Engineer: The target is a Myb-like domain-containing protein from Eurotiales, possibly a single domain of it: MAHGRTWTLDQMIYLVVMKLASSYGWKRVAEAFRARFDSPATHKDVESKFNKDLKKSKIHQIVVDWMEAQIIPEDDPDGVCILLDALMMIGEIPLEDRLA

The starting binder is a nanobody: EVQLVESGGGLVQPGGSLRLSCAASGRTEYIKDAGWFRQAPGKGRELVASIRWSSGNTYYPDSVEGRFTISRDNAKRMVYLQMNSLRAEDTAVYYCAAPARFPDGSRYPYWGQGTQVTVSS

A model of the two together, with the target as the first chain:
């Protein structure tokens, strides 16, 4: 951990969204992340967090399920809120850089 | 504590237009975003548009991109869905949803009762 801070839910959702739904590489994902959250996280920090923790997370599964089949986790209120936040973060990606 | 009321649904011919409204009332200070979902008979709910309350940033899936427009009026706590070039496959119950983000970190999605849109010749 480059700065010892915990990762918030919003940060984790954003990182998953930027990796899965944008054309950006890790350096540009990290730039966007730092600007959005006023965070000192490096591109190695965000890549490590994604690969070690987020690729197998509920957040990742929700976003993948929606991108692949537009599945909404209707019986999971917390999951629906995660998906709504993710979809709005996708909308913040410039259209030319957006994969979803 | 939060109520969402949709209006504006109805019967329309293919190629026509409708405008849906969602009025938010009650303790809305914890709501930061809104979205429109739809559910056709025998199918699950799908997102058709979303908007960030503060910034106005929007999102649309491919199935409605270029045909539907979400907008908001922050002073009136209203969210709108303008639907143009309607097709039979747009027939569904349309729901307004507004996720809440509470100070304790919990989240809850509020839903309206739904409004029927029927596209038929």
């Amino acid at each position: 951990m480059a700065h010892g801070r915990t990762w918030t839910l919003d940060q984790m959702i954003y990182l998953v969204v930027m990796k899965l739904a944008s054309s950006y590489g890790w350096k540009r994902v990290a730039e966007a992340f730092r600007a959005r959250f006023d965070s000192p996280a490096t591109h190695k920090d965000v890549e490590s967090k994604f690969n070690k923790d987020l690729k197998k997370s509920k957040i990742h599964q929700i976003v993948v399920d929606w991108m692949e089949a537009q599945i909404i986790p209707e019986d999971d209120p917390d999951g629906v809120c995660i998906l709504l936040d993710a979809l709005m973060m996708i909308g913040e990606i410039p259209l030319e850089d957006r994969l979803a | 504590e939060v109520q969402l009321v949709e209006s504006g649904g109805g019967l329309v011919q293919p190629g026509g237009s409708l405008r849906l409204s969602c009025a938010a009332s009650g303790r809305t200070e914890y709501i930061k975003d809104a979205g429109w979902f739809r559910q056709a008979p025998g199918k699950g709910r799908e997102l058709v548009a979303s908007i960030r309350w503060s910034s106005g940033n929007t999102y649309y899936p491919d199935s409605v991109e270029g045909r539907f427009t979400i907008s908001r009026d922050n002073a009136k706590r209203m969210v709108y869905l303008q639907m143009n070039s309607l097709r039979a496959e747009d027939t569904a119950v349309y729901y307004c949803a507004a996720p809440a983000r509470f100070p304790d970190g919990s989240r809850y999605p509020y839903w309206g009762q739904g409004t029927q849109v029927t596209v038929s010749s």

How does it sit?

Analyst: All structures and effects on binding here are a model's predictions, not measurements. Numbering runs sequentially along each chain. The nanobody's Phe37, Leu47, Tyr59, Pro99 and Pro109 cover a largely helical, hydrophobic target surface that includes Trp66, Ile72, Val80, Cys81, Leu84 and Leu87. In CDR3, Arg101 and Arg107 form salt bridges with target Asp10 and Asp85.

Engineer: What does Asp33→Gly do in CDR1?

Analyst: The aspartate rests on target Met88, near the like charge of Asp85. Computed binding stays about level, so the parent sequence stands. Glycine only grazes Met88, and removing the charge is apparently not enough to help.

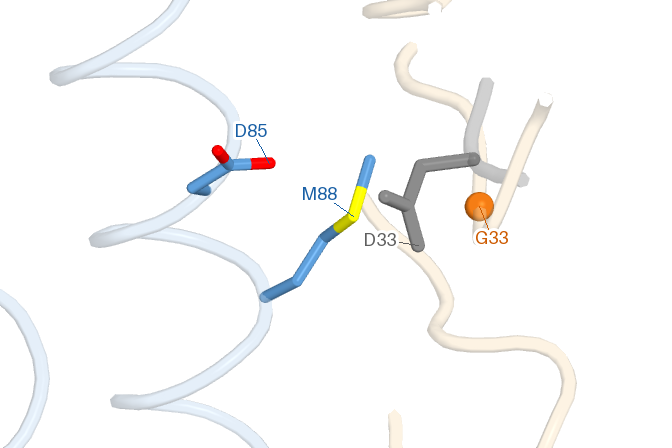
Asp33→Gly beside target Asp85 and Met88, with the old side chain gray, the new one orange and target residues blue. These views use one predicted model apiece and draw its polar contacts as dashes; the text counts only contacts that most of the models share.

Engineer: And Ala34→Leu + Arg52→Tyr?

Analyst: Ala34 skims target Met88, while Arg52 in CDR2 lies near another positive charge, target Arg36. Again computed binding hardly moves. Leucine still only skims Met88, and tyrosine finds no lasting partner.

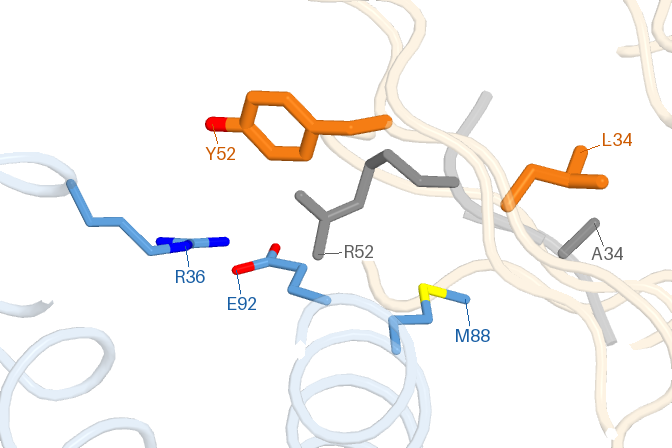
Ala34→Leu + Arg52→Tyr with target Arg36, Met88 and Glu92.

Engineer: What about Asp33→Tyr?

Analyst: This replaces the same aspartate by target Asp85 and Met88, and computed binding is essentially unchanged. The ring lies against both, yet neither a large nor a minimal side chain has made a difference here.

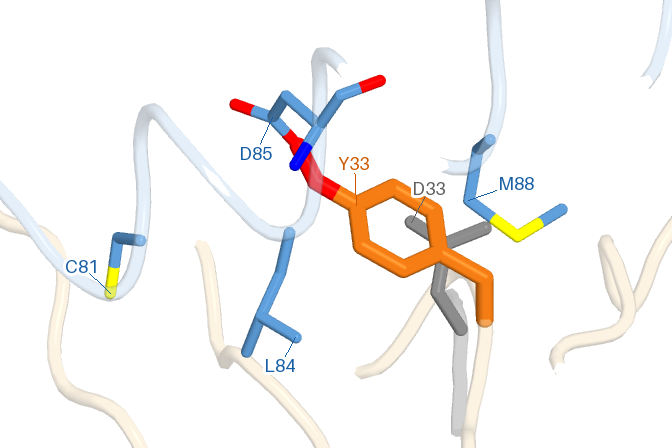
Asp33→Tyr with target Cys81, Leu84, Asp85 and Met88.

Engineer: How does Thr58→Leu fare?

Analyst: Thr58 in CDR2 just brushes target Gly91. The mutant matches the parent sequence in computed binding. Leucine is equally peripheral, so its hydrophobic bulk probably has nothing to bury against.

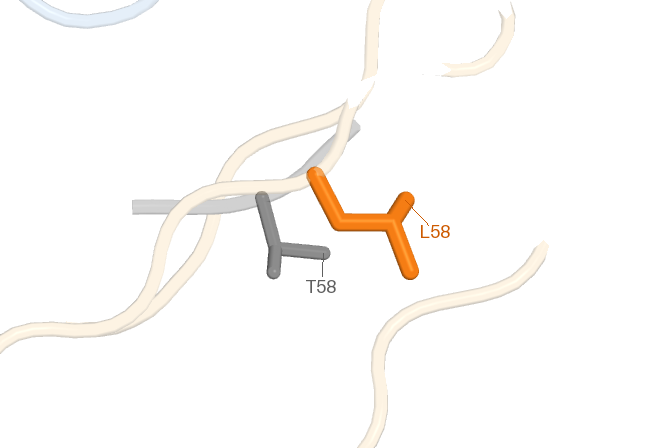
Thr58→Leu, with no target residue near enough to draw.

Engineer: And Asp33→Pro + Arg52→Ser?

Analyst: Both old residues sit near like charges, Asp33 by target Asp85 and Arg52 by target Arg36. Computed binding goes up sharply, and this becomes the parent sequence. Pro33 has no stable contact, and Ser52 lightly touches target Met88 and Glu92. Elsewhere, binder Ala34 settles on Met88 and Tyr59 gains a hydrogen bond to target Trp66. The smaller residues may allow a better fit, but this mutant cannot divide the credit.

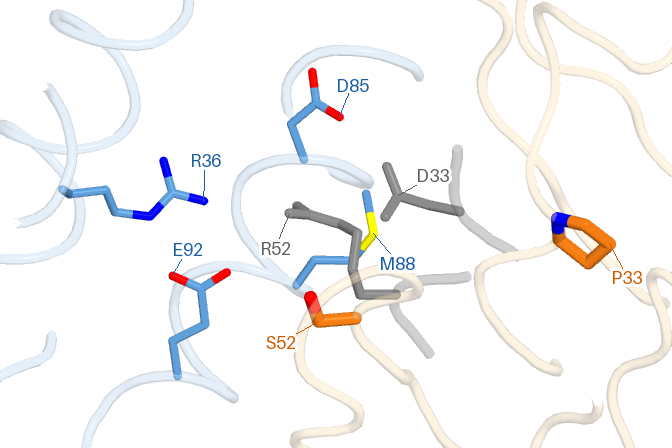
Asp33→Pro + Arg52→Ser with target Arg36, Asp85, Met88 and Glu92.

Engineer: What happens with Ile51→Leu?

Analyst: Ile51 in CDR2 makes only glancing contact with target Met88. Computed binding goes down. Leucine touches no more than that, but binder Tyr59 loses both its hydrogen bond and its packing with target Trp66. The different branching may shift the strand leading into CDR2.

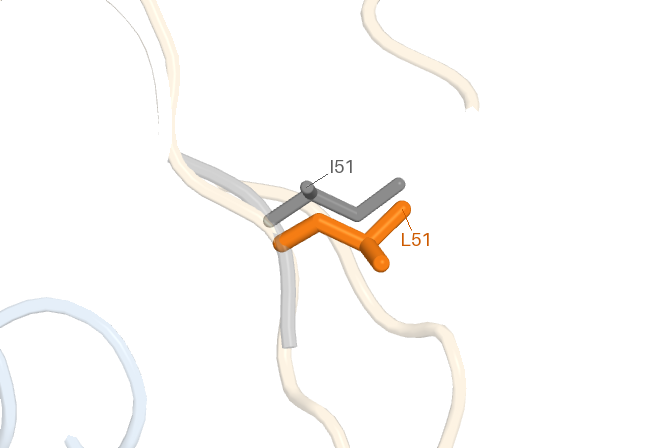
Ile51→Leu, with no target residue within drawing range.

Engineer: And Tyr59→Glu?

Analyst: Besides bonding to target Trp66, the tyrosine lies against Leu87, Ile90, Arg98 and Ala100. Computed binding goes down steeply, and the mutant has no reliable placement. A charged side chain presumably cannot replace a broad ring in this mostly hydrophobic site.

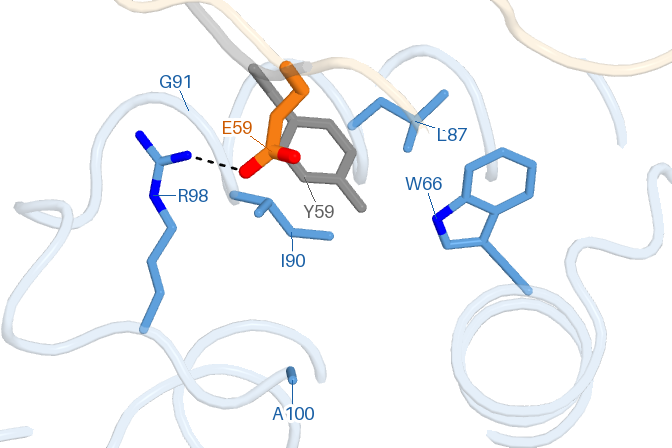
Tyr59→Glu with target Trp66, Leu87, Ile90, Gly91, Arg98 and Ala100.

Engineer: What comes of Asn57→Ile + Pro99→His?

Analyst: Asn57 in CDR2 touches target Gly91 and Glu92, and Pro99 in CDR3 rests on target Leu84. Together the replacements send computed binding down. Isoleucine keeps the Glu92 contact, and histidine meets target Cys81 and hydrogen-bonds to Asp85. However, binder Tyr59 loses its bond to Trp66, which may outweigh that gain. Either replacement could be responsible.

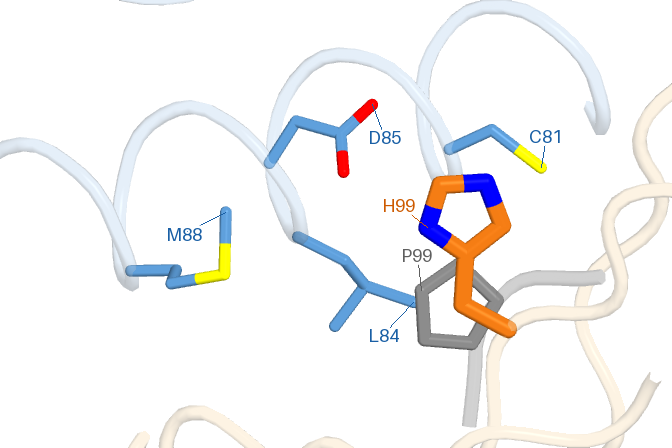
Pro99→His with target Cys81, Leu84, Asp85 and Met88.

Engineer: How about Pro109→Phe?

Analyst: This CDR3 proline nestles against target Pro77, Val80 and Cys81. Computed binding goes down a long way, with no dependable pose. Phenylalanine may be too large, or the loop may need proline's rigidity.

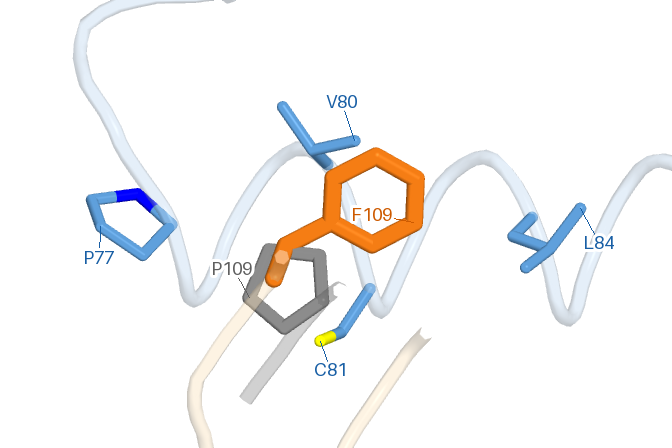
Pro109→Phe with target Pro77, Val80, Cys81 and Leu84.

Engineer: And Arg107→Ser?

Analyst: The arginine lies along target Leu9 and Cys81 and pairs with Asp85. Computed binding goes up, making this the parent sequence. Serine keeps the Cys81 contact, and binder Pro99 now reaches Cys81 too. The salt bridge may be dispensable because binder Arg101 can pair with the same aspartate.

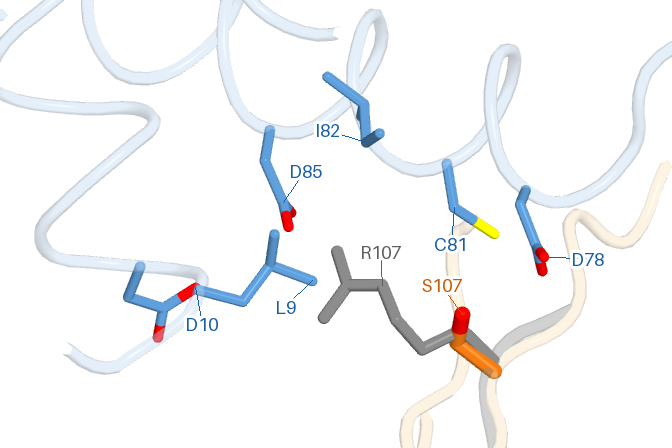
Arg107→Ser with target Leu9, Asp10, Asp78, Cys81, Ile82 and Asp85.

Engineer: What does Asn57→Ile do alone?

Analyst: In the current parent sequence, Asn57 leans on target Glu92. Computed binding goes down heavily. Isoleucine touches target Gly91 and Glu92, but two hydrogen bonds disappear, from binder Ser52 to Glu92 and from Tyr59 to Trp66. A branched hydrophobic residue seems to disturb this polar edge, consistent with the earlier double mutant.

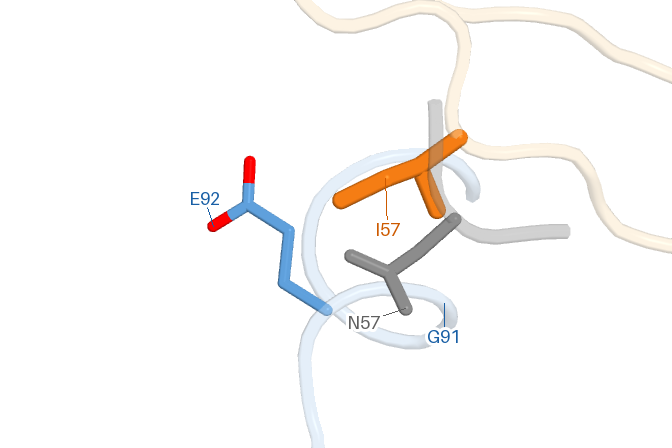
Asn57→Ile with target Gly91 and Glu92.

Engineer: And the reversion Ser52→Arg?

Analyst: The serine touches target Glu92 and hydrogen-bonds to it. Computed binding goes down by a wide margin. Arginine forms a salt bridge with Glu92, but it again approaches target Arg36, and binder Tyr59 loses its bond to Trp66. Serine therefore matters in this background. Since uncharged tyrosine brought no gain alongside Ala34→Leu, size may count as well as charge.

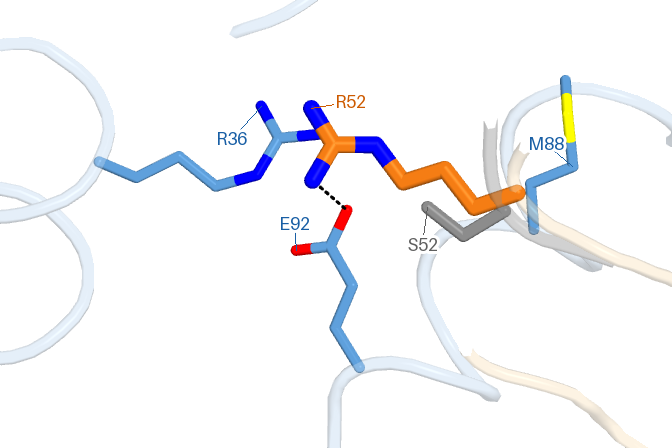
Ser52→Arg with target Arg36, Met88 and Glu92.

Engineer: What about Ser52→Arg + Pro109→Leu?

Analyst: These replace the serine bonded to target Glu92 and the proline against target Pro77, Val80 and Cys81. Computed binding goes far down, and no trustworthy pose emerges. Arginine is already costly alone, so leucine's share is unknown.

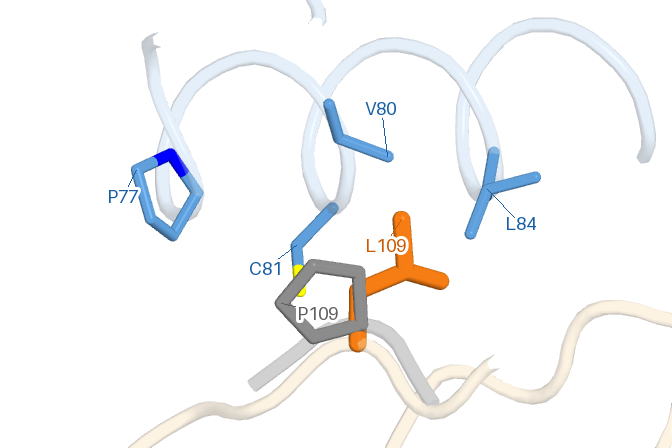
Pro109→Leu, laid onto the parent sequence's pose, with target Pro77, Val80, Cys81 and Leu84.

Engineer: And Tyr108→Lys?

Analyst: Tyr108 in CDR3 scarcely reaches target Cys81. Up goes computed binding, and the lysine joins the parent sequence. It touches Cys81 just as lightly, so the contacts leave the gain unexplained.

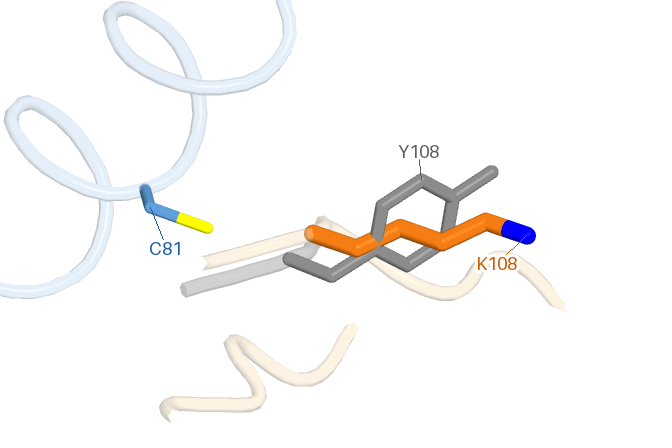
Tyr108→Lys near target Cys81.

Engineer: What does Ser52→Arg do with that lysine present?

Analyst: Here the serine only brushes target Met88 and Glu92. Computed binding goes down sharply once more. Arginine contacts both and pairs with Glu92, but remains near target Arg36. Binder Tyr59 loses its bond to Trp66, and Arg101 its bond to the backbone of target Cys81, suggesting a disturbance beyond position 52.

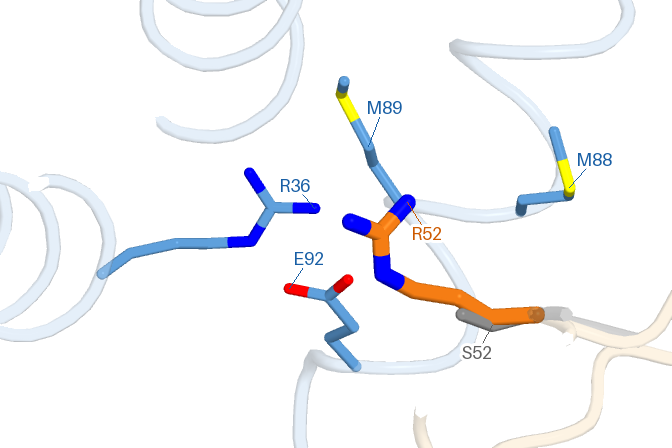
Ser52→Arg with target Arg36, Met88, Met89 and Glu92.

Engineer: And Arg101→Val?

Analyst: Arg101 rests on target Leu9, hydrogen-bonds to the Cys81 backbone and pairs with Asp85. The replacement takes computed binding steeply down and leaves the pose uncertain. Valine has neither the reach nor the charge for those interactions, which probably anchor CDR3.

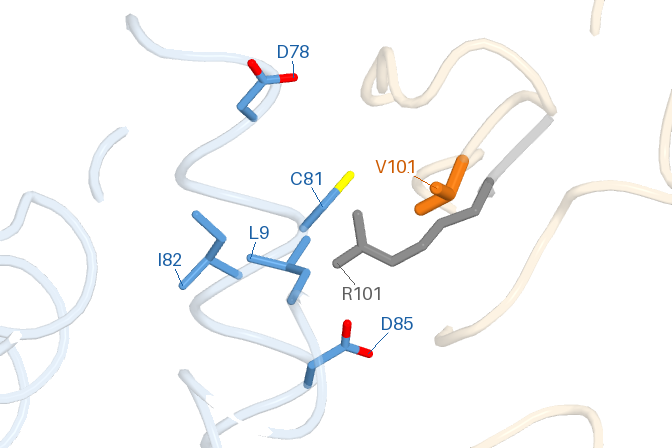
Arg101→Val with target Leu9, Asp78, Cys81, Ile82 and Asp85.

Engineer: Which design comes out best?

Analyst: The one carrying Asp33→Pro + Arg52→Ser + Arg107→Ser + Tyr108→Lys. Its computed binding is far above the starting design's, and its interface is predicted with confidence.

Its sequence is: EVQLVESGGGLVQPGGSLRLSCAASGRTEYIKPAGWFRQAPGKGRELVASISWSSGNTYYPDSVEGRFTISRDNAKRMVYLQMNSLRAEDTAVYYCAAPARFPDGSSKPYWGQGTQVTVSS

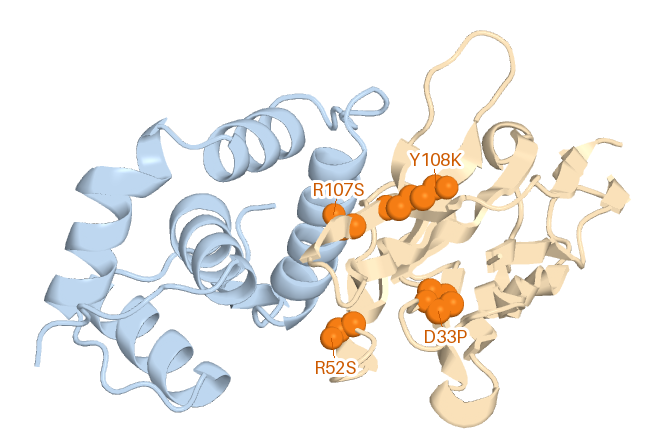
The final complex, with the target pale blue, the binder pale orange and side chains that differ from the start as orange spheres.

Engineer: So what does this target want from a binder?

Analyst: The predictions favor hydrophobic cover with a few well-placed polar anchors. Binder Tyr59 supplies a ring against target Leu87 and Ile90, plus the hydrogen bond to Trp66 whose loss repeatedly accompanies lower computed binding. Arg101 supplies a long, positive side chain for target Asp85, and compact Pro109 fits against target Pro77, Val80 and Cys81. Binder Pro99 also covers Cys81 and Leu84, while framework Phe37 and Leu47, never varied here, meet Leu84 and Leu87.

Around that core, the predictions favor small polar residues: Ser52 and Asn57 near target Glu92, and Ser107, which ends up bonded to target Asp78. They also favor keeping Ile51 and, for unclear reasons, Lys108, while Pro33's own contribution is unresolved. They argue against arginine at 52, isoleucine at 57, glutamate at 59, valine at 101 and a bulky ring at 109. A new salt bridge or hydrogen bond is no predicted gain if it unsettles the contacts already in place.